A phenylalanine on a β-strand offers a broad, greasy surface amid the mostly polar and charged residues of this binding site. It belongs to our target, a KA1 domain-containing protein from Gammaproteobacteria.

Target sequence: MTYTRRMKRIAVLLLLMAFSGGVRSQDVAPEALLGTFEGPLVIGRDSMTLAFTFSMTGGELRAQLFSAAMGIYGMPADSVSVSENAVRIAIPRLDLEFTGRLRLDESGVRVQRIDGDWFQYSEMVPVILLPVDAPSF

Starting binder, a 66-residue minibinder: MLFLEKYKGKKLSPEEAEEVKKEFKEYLKENFGVDASEFGHVNLSPLSPEERKAVKELVRILAEAQ

Backbone model:
């Protein structure tokens, strides 16, 4: 049985990940991410506003999802972590992963924008989240 | 494949990050037959669960490089 083209593609991706483990910069402080970040998830011509609210409890970063379209108003994420300038949020019961690049303000104290990718079911959707005082819905 | 080695240990400008993202989308199309939408939306239904996990890891690694 010959090695399939699909298996070769997976092996190439995994190899690239192994080589990507070079020099690392400092992690963005979780305190810089606290608050609410909101933006539109666009699929085709439809748009759904979503937001994440980040908080710190006992030194642990937490995130809650808000989406009126899904009927969700503060669903806690099962995991949230920051590594380097990236945040990752997982909510398995929604088959959801979000990976975002954290853009700091000029002072380096606060995150002013999250350039993310929303993974749900078979969809990968880019989402830009901006700080707001509270979810608009 | 060696395209990520040229970015190893580097921070990327916004322009460089967009080129890497474009190369990544082309890689998905060439290797898995996946097309991106006009707004950058990608349907990963042709990929197995294992391949989708690898895409998520690659996206995370690229995000950390920026």
């Amino acid at each position: 049985m010959t090695y399939t083209r699909r298996m070769k593609r997976i092996a190439v991706l995994l190899l690239l990940m192994a080589f990507s483990g070079g020099v690392r910069s400092q992690d963005v402080a979780p305190e810089a991410l606290l608050g609410t970040f909101e933006g539109p998830l666009v699929i085709g011509r439809d748009s759904m506003t979503l937001a994440f609210t980040f908080s710190m409890t006992g030194g642990e970063l937490r995130a809650q999802l808000f989406s009126a379209a899904m009927g969700i108003y503060g669903m806690p994420a099962d995991s949230v972590s920051v590594s380097e300038n990236a945040v990752r949020i997982a909510i398995p019961r929604l088959d959801l992963e979000f990976t975002g690049r954290l853009r700091l303000d000029e002072s380096g104290v606060r995150v002013q924008r999250i350039d993310g990718d929303w993974f749900q079911y078979s969809e990968m959707v880019p989402v830009i989240l901006l700080p707001v005082d509270a979810p608009s819905f | 494949m060696l395209f990520l080695e040229k970015y190893k240990g580097k921070k990327l400008s916004p322009e460089e990050a967009e080129e890497v993202k474009k190369e990544f989308k082309e890689y998905l199309k060439e290797n898995f037959g996946v097309d991106a939408s006009e707004f950058g939306h990608v349907n990963l239904s042709p990929l197995s669960p294992e391949e989708r996990k690898a895409v998520k890891e690659l996206v995370r690694i690229l995000a950390e490089a920026q």

That phenylalanine is target F119. The binder's second helix lies against it, while a binder loop pairs backbone to backbone with target S122 and M124. Every structure and outcome here is computed, and none has been checked by experiment. A script chooses the substitutions, and each candidate is built from and compared with the incumbent, the best design so far.

## Candidate 1

We begin with F39R, V42L and E64Q. In the binder's loop, F39 rests on target V42, and the binder's own V42 pairs with target M124. E64, in the second helix, hydrogen-bonds to target S83. Is the predicted effect on affinity positive, negative or null?

Result: Strongly positive, and all three carry forward. The pose shifts. R39 only grazes target V42 and P126, L42 keeps the pairing, and Q64 keeps its bond while settling against target S83 and E84. Binder N43 loses a bond to target E123. Removing a negative charge near target E84 may help, but no substitution is tested alone.

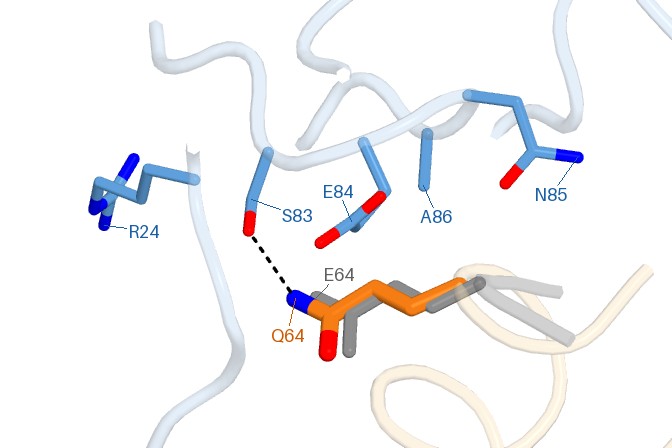
E64Q near target S83, E84 and N85, with the old side chain gray, the new one orange and target residues blue. The close-ups each come from a single predicted structure, whose polar contacts are dashed; the description keeps to bonds found in a majority of the models.

## Candidate 2

F32Y adds a hydroxyl to a ring in the first helix that only brushes target R9. Is this variant predicted to bind more strongly?

Result: Yes, it appears to, and it becomes the incumbent. The pose shifts again, but Y32 makes no lasting contact with the target, so its contacts do not explain the gain.

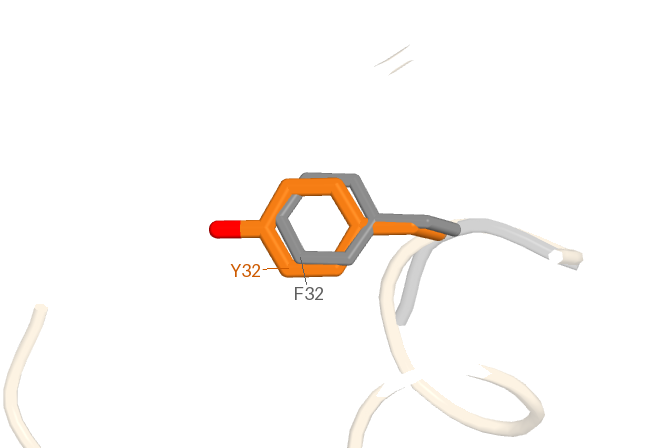
F32Y, with the old binder laid onto the new pose and no target residue close enough to draw.

## Candidate 3

Now take L2G, S37D, L58D and V59K. The first three positions have no stable target contact, while V59, in the second helix, sits against target T99, D117, F119 and M124. How would you rate this set for predicted binding?

Result: Beneficial, most likely, and all four are kept. K59 lies against target F119 and forms a salt bridge with target D117, plausibly suiting both neighbours with its hydrocarbon stem and charged tip. The other three still make no steady contact. However, the pose moves, binder R60 loses a salt bridge to target E97, and Q66 gains a bond to target R101, so lysine cannot take sole credit.

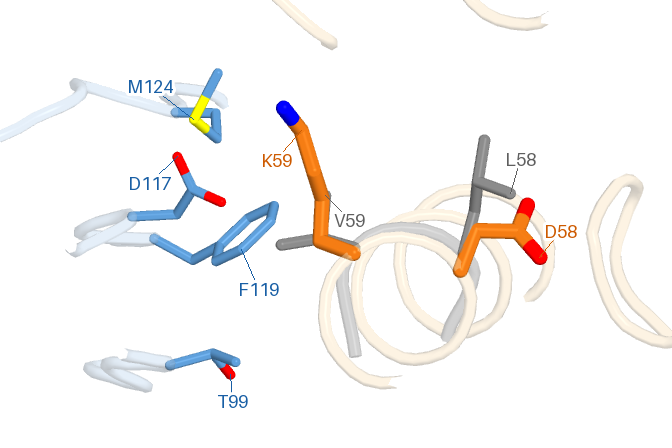
V59K and L58D, shown with target T99, D117, F119 and M124.

## Candidate 4

Consider H41M, N43V, R60K and Q64E. In the loop, H41 hydrogen-bonds to target E123, and N43 skims target S122 and E123. In the helix, R60 leans on target T99 near the like-charged target R88, and Q64 bonds to target S83. Do these substitutions make a better binder in the model?

Result: No, a far worse one, with no reliable pose. Methionine cannot reproduce histidine's bond, and E64 restores a negative charge near target E84. Either could contribute.

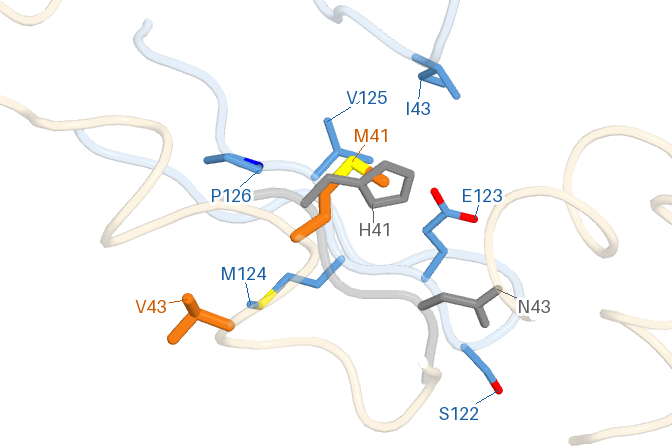
H41M and N43V beside target S122, E123, M124 and V125.

## Candidate 5

Next come S45R, R60T and A63D. Loop residue S45 grazes target S122, and R60 rests on target T99. A63, late in the second helix, lies against target R101 and bonds through its backbone to target N85. Would you expect a stronger binder than the incumbent, or a weaker one?

Result: A much weaker one is predicted, and its placement is uncertain. Aspartate might seem a natural partner for target R101, but it may fit poorly where alanine sits. Shortening R60 could also cost packing.

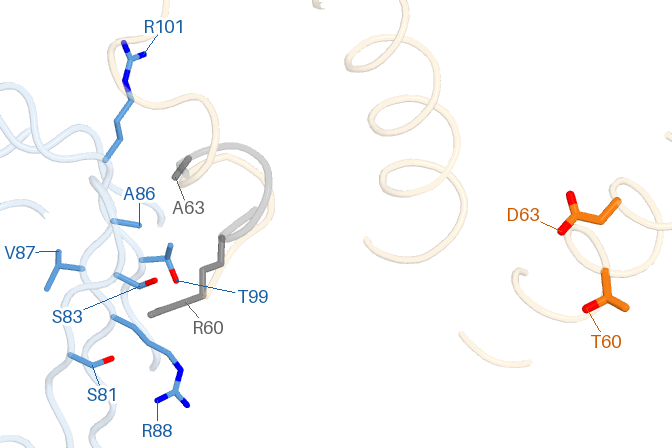
R60T and A63D laid onto the incumbent's pose, near target R88, T99 and R101.

## Candidate 6

This candidate carries L44Y, K59G and A63I. Loop residue L44 touches target F119 and pairs with the backbone of target S122. K59 meets target D117 and F119, and A63 meets target N85 and R101. Is the modelled effect on affinity positive, negative or null?

Result: Strongly negative, with no trustworthy pose. Glycine removes the side chain that makes the salt bridge and tends to loosen helices, while the two larger residues may crowd the interface.

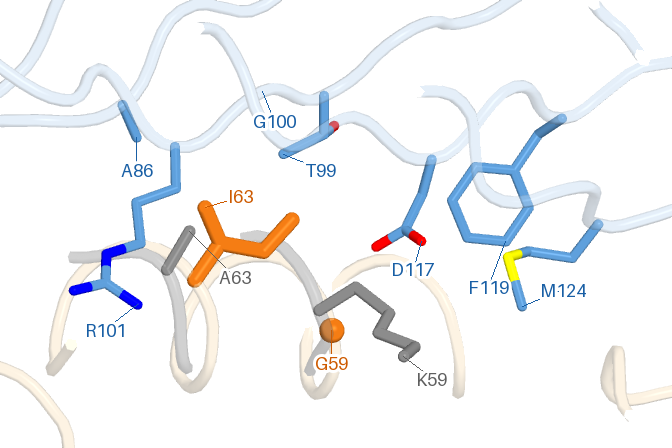
A63I and K59G laid onto the incumbent's pose, near target T99, R101, D117 and F119.

## Candidate 7

What about S45D, V55K and K59L? S45 lightly touches target S122. V55 and K59 both press on target F119 from the second helix, and K59 also pairs with target D117. Is this variant predicted to bind more strongly?

Result: No, it appears to bind far more weakly, and no dependable pose emerges. One possibility is that V55K brings a charge against the aromatic ring, though the other substitutions may share the blame.

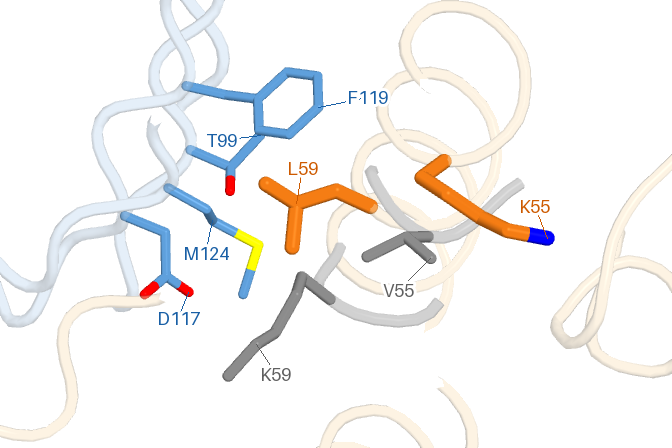
K59L and V55K beside target T99, D117, F119 and M124.

## Candidate 8

K56W stands alone. The lysine extends from the second helix to lie against target E97 and F119. How does tryptophan rate for predicted binding?

Result: Very harmful, most likely, as the model cannot settle on a pose. A slender, flexible, positive side chain probably suits the space between an acid and a ring better than a bulky indole does.

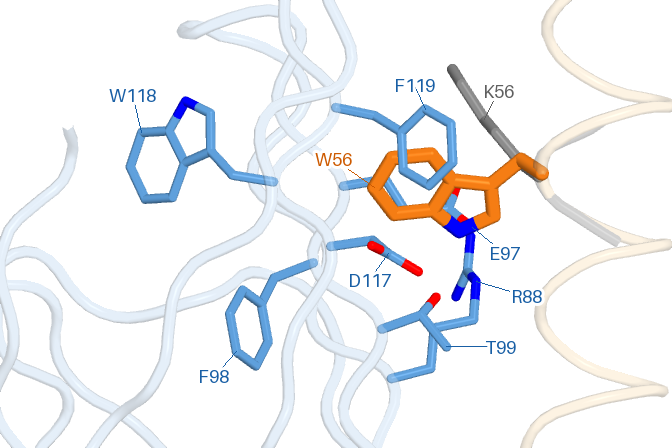
K56W laid onto the incumbent's pose, near target R88, E97 and F119.

## Candidate 9

H41Y, L44F and R52F each introduce a large aromatic side chain. H41 contacts target E123 and V125, L44 contacts target F119 and S122, and R52, in the second helix, rests on target S122. Is this expected to make a better binder?

Result: No, a far worse one, without a convincing pose. Bulkier rings at 41 and 44 may disturb the close backbone pairing, but we cannot separate their effects from that of R52F.

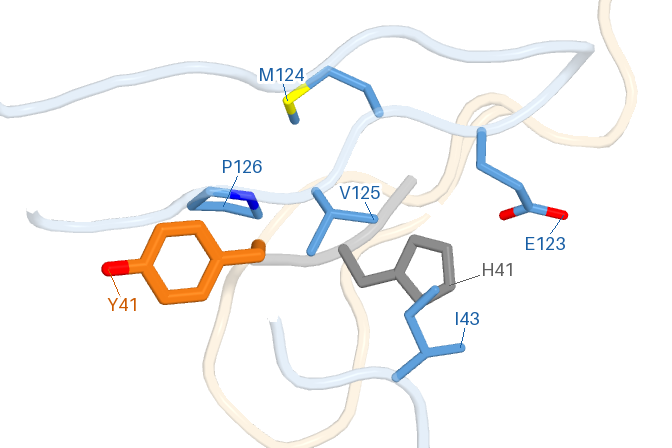
H41Y laid onto the incumbent's pose, near target E123, M124 and V125.

## Candidate 10

H41Q changes only the loop histidine that bonds to target E123 and lies against both it and target V125. Which better describes the prediction: a stronger binder than the incumbent, or a weaker one?

Result: Neither; predicted binding is about equal, and H41 stays. Q41 keeps the bond to target E123 and the contact with target V125. This suggests that a hydrogen-bonding group of similar reach can stand in for the ring.

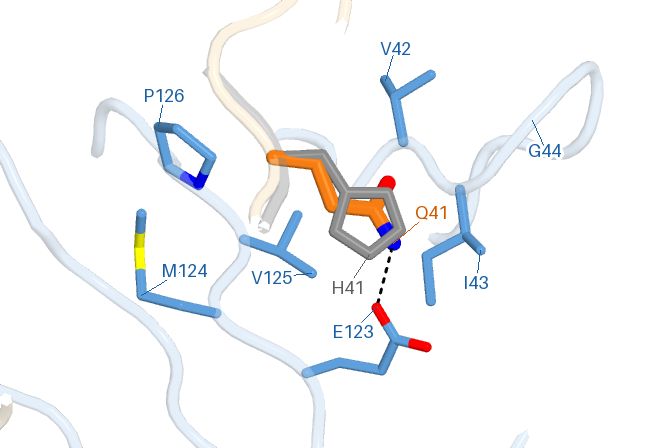
H41Q beside target E123, M124 and V125.

## Candidate 11

Turn to L44T, R60K and Q66A. L44 meets target F119 and S122, R60 meets target T99, and the terminal Q66 hydrogen-bonds to target R101. Is the computed effect on affinity positive, negative or null?

Result: Strongly negative, and the pose is unresolved. Threonine offers target F119 less hydrophobic surface, and alanine has no side-chain partner for target R101. R60K again comes with other substitutions, so its own effect is unknown.

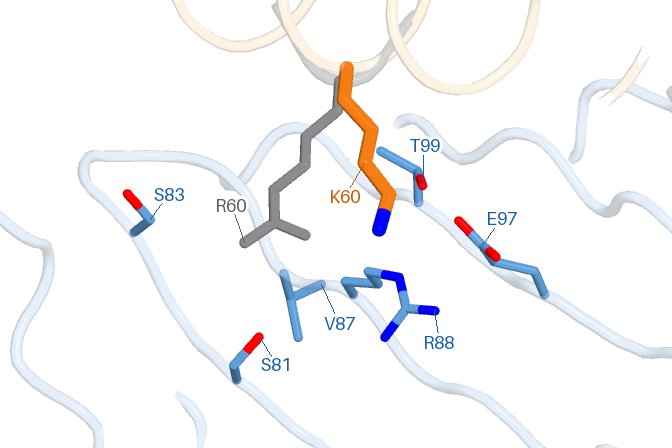
R60K laid onto the incumbent's pose, near target R88, E97 and T99.

## Candidate 12

A63Q lengthens the small helix residue that touches target R101 and bonds through its backbone to target N85. Is the variant predicted to bind more strongly?

Result: No, it appears to bind much more weakly. Q63 forms new hydrogen bonds with target T99 and D117 and lies against target G100, but the bond to target N85 goes. Binder Q66 loses its bond to target R101, and K59 trades packing on target D117 for target M124. The new bonds apparently fail to repay the disruption around them.

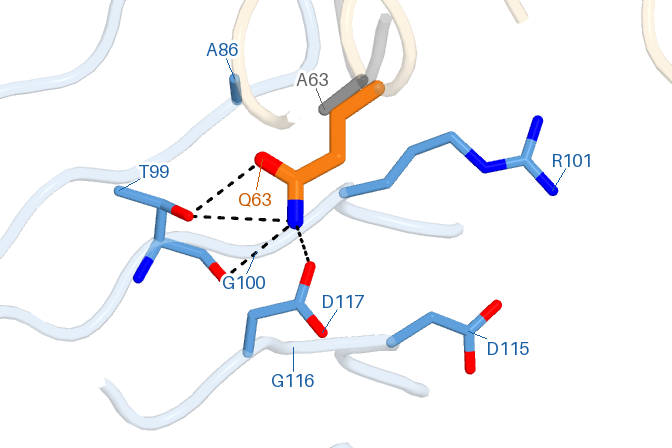
A63Q among target T99, G100, R101 and D117.

## Candidate 13

Here we have K11T, G40V and K56H. Loop residue K11 forms a salt bridge with target E84, G40 skims target M124 and P126, and K56 lies against target E97 and F119. How would you rate the set for predicted binding?

Result: Very harmful, most likely, leaving no credible pose. Both lysines sit by target acids, so losing their charges is a plausible cause. Valine may also restrict the loop where glycine lets it bend.

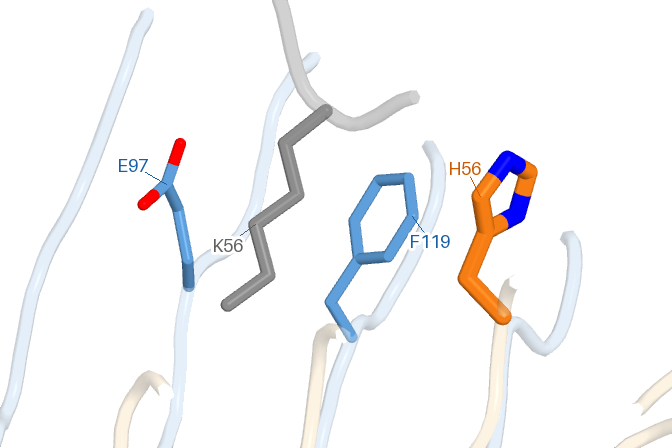
K56H laid onto the incumbent's pose, with target E97 and F119.

## Candidate 14

Now try N43K, S45Y and K56V. N43 and S45 both brush target S122, N43 also brushes target E123, and K56 spans target E97 and F119. Does the model find this a better binder?

Result: No, a far worse one, which it cannot place reliably. Valine lacks lysine's reach and charge, consistent with the other losses at 56, although the loop substitutions could matter too.

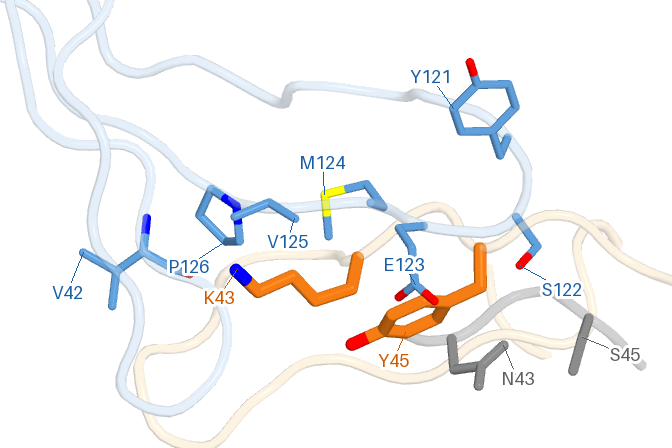
N43K and S45Y laid onto the incumbent's pose, near target Y121, S122 and E123.

## Candidate 15

Take G40R, L42A and A63F. G40 grazes target M124 and P126, L42 pairs with and rests on target M124, and A63 adjoins target N85 and R101. Is the expected binding stronger than the incumbent's, or weaker?

Result: Much weaker in the prediction, with no secure pose. Alanine at 42 probably gives up packing, while phenylalanine at 63 may be too large, like the other replacements there.

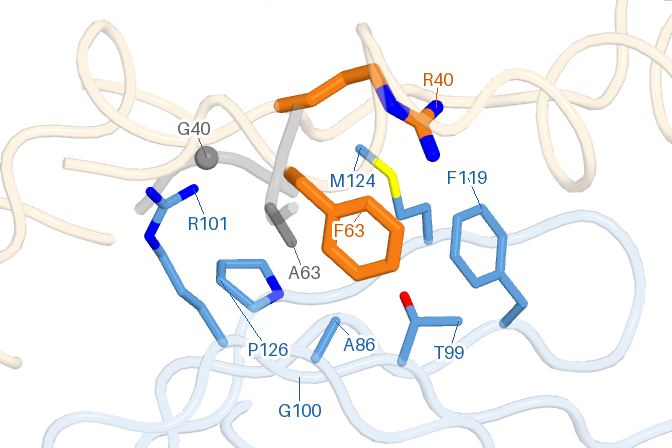
A63F and G40R, shown with target T99, R101, M124 and P126.

## Candidate 16

L42V and K59V restore starting residues, joined by Q64M. L42 pairs with target M124, K59 forms the salt bridge with target D117, and Q64 bonds to target S83. Is the predicted effect on affinity positive, negative or null?

Result: Positive, and all three are kept. Binder V42 preserves the pairing, V59 fits against target T99, D117 and F119, and M64 rests on target S83. Binder N43 gains bonds to target S122 and E123, and L44 regains target M124, though A63 loses contact with target R101. A better-seated loop may outweigh the lost polar contacts. The salt bridge at 59 appears dispensable in this combination.

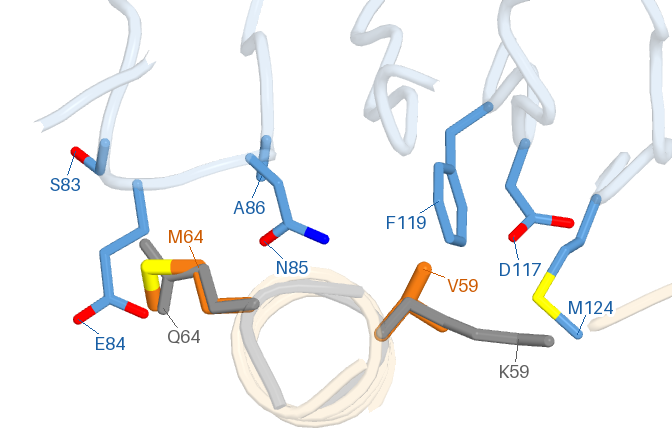
K59V and Q64M, shown with target S83, E84, D117 and F119.

## What the target wants

Candidate 16 is the best design overall, with a confidently modelled interface and far better predicted binding than the start. It retains L2G, F32Y, S37D, F39R, L58D and E64M.

Final sequence: MGFLEKYKGKKLSPEEAEEVKKEFKEYLKENYGVDADERGHVNLSPLSPEERKAVKEDVRILAMAQ

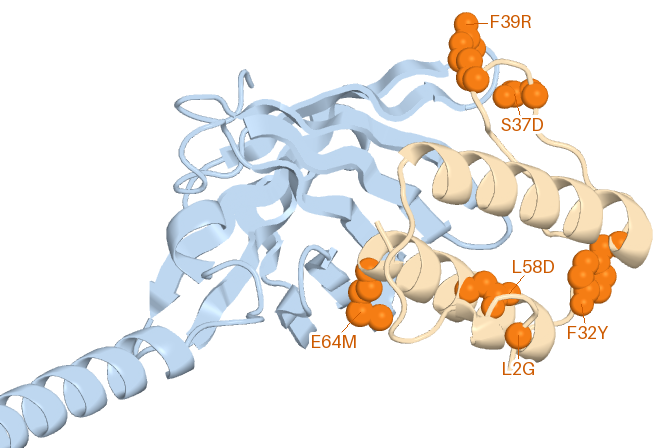
The final complex, with the target pale blue, the binder pale orange and side chains that differ from the start as orange spheres.

The predictions favor a binder loop paired with the backbone of target S122 and M124, with valine or leucine at 42 and leucine at 44. Histidine or glutamine at 41 serves target E123, as does N43 in the final design. Binder R39 rests on target V42 and bonds to the backbone of target G44.

Along the helix, they favor covering target F119 with K56 and either valine or lysine at 59, keeping R60 by target T99, and leaving 63 as alanine. Improved designs carry uncharged glutamine or methionine at 64. Binder K11 and Q66 complete the interface at target E84 and R101.

The clearest things to avoid, each tested alone, are tryptophan at 56 and glutamine at 63. Replacing L44 or R60 also accompanies large predicted losses, but only alongside other substitutions, so those warnings are less certain.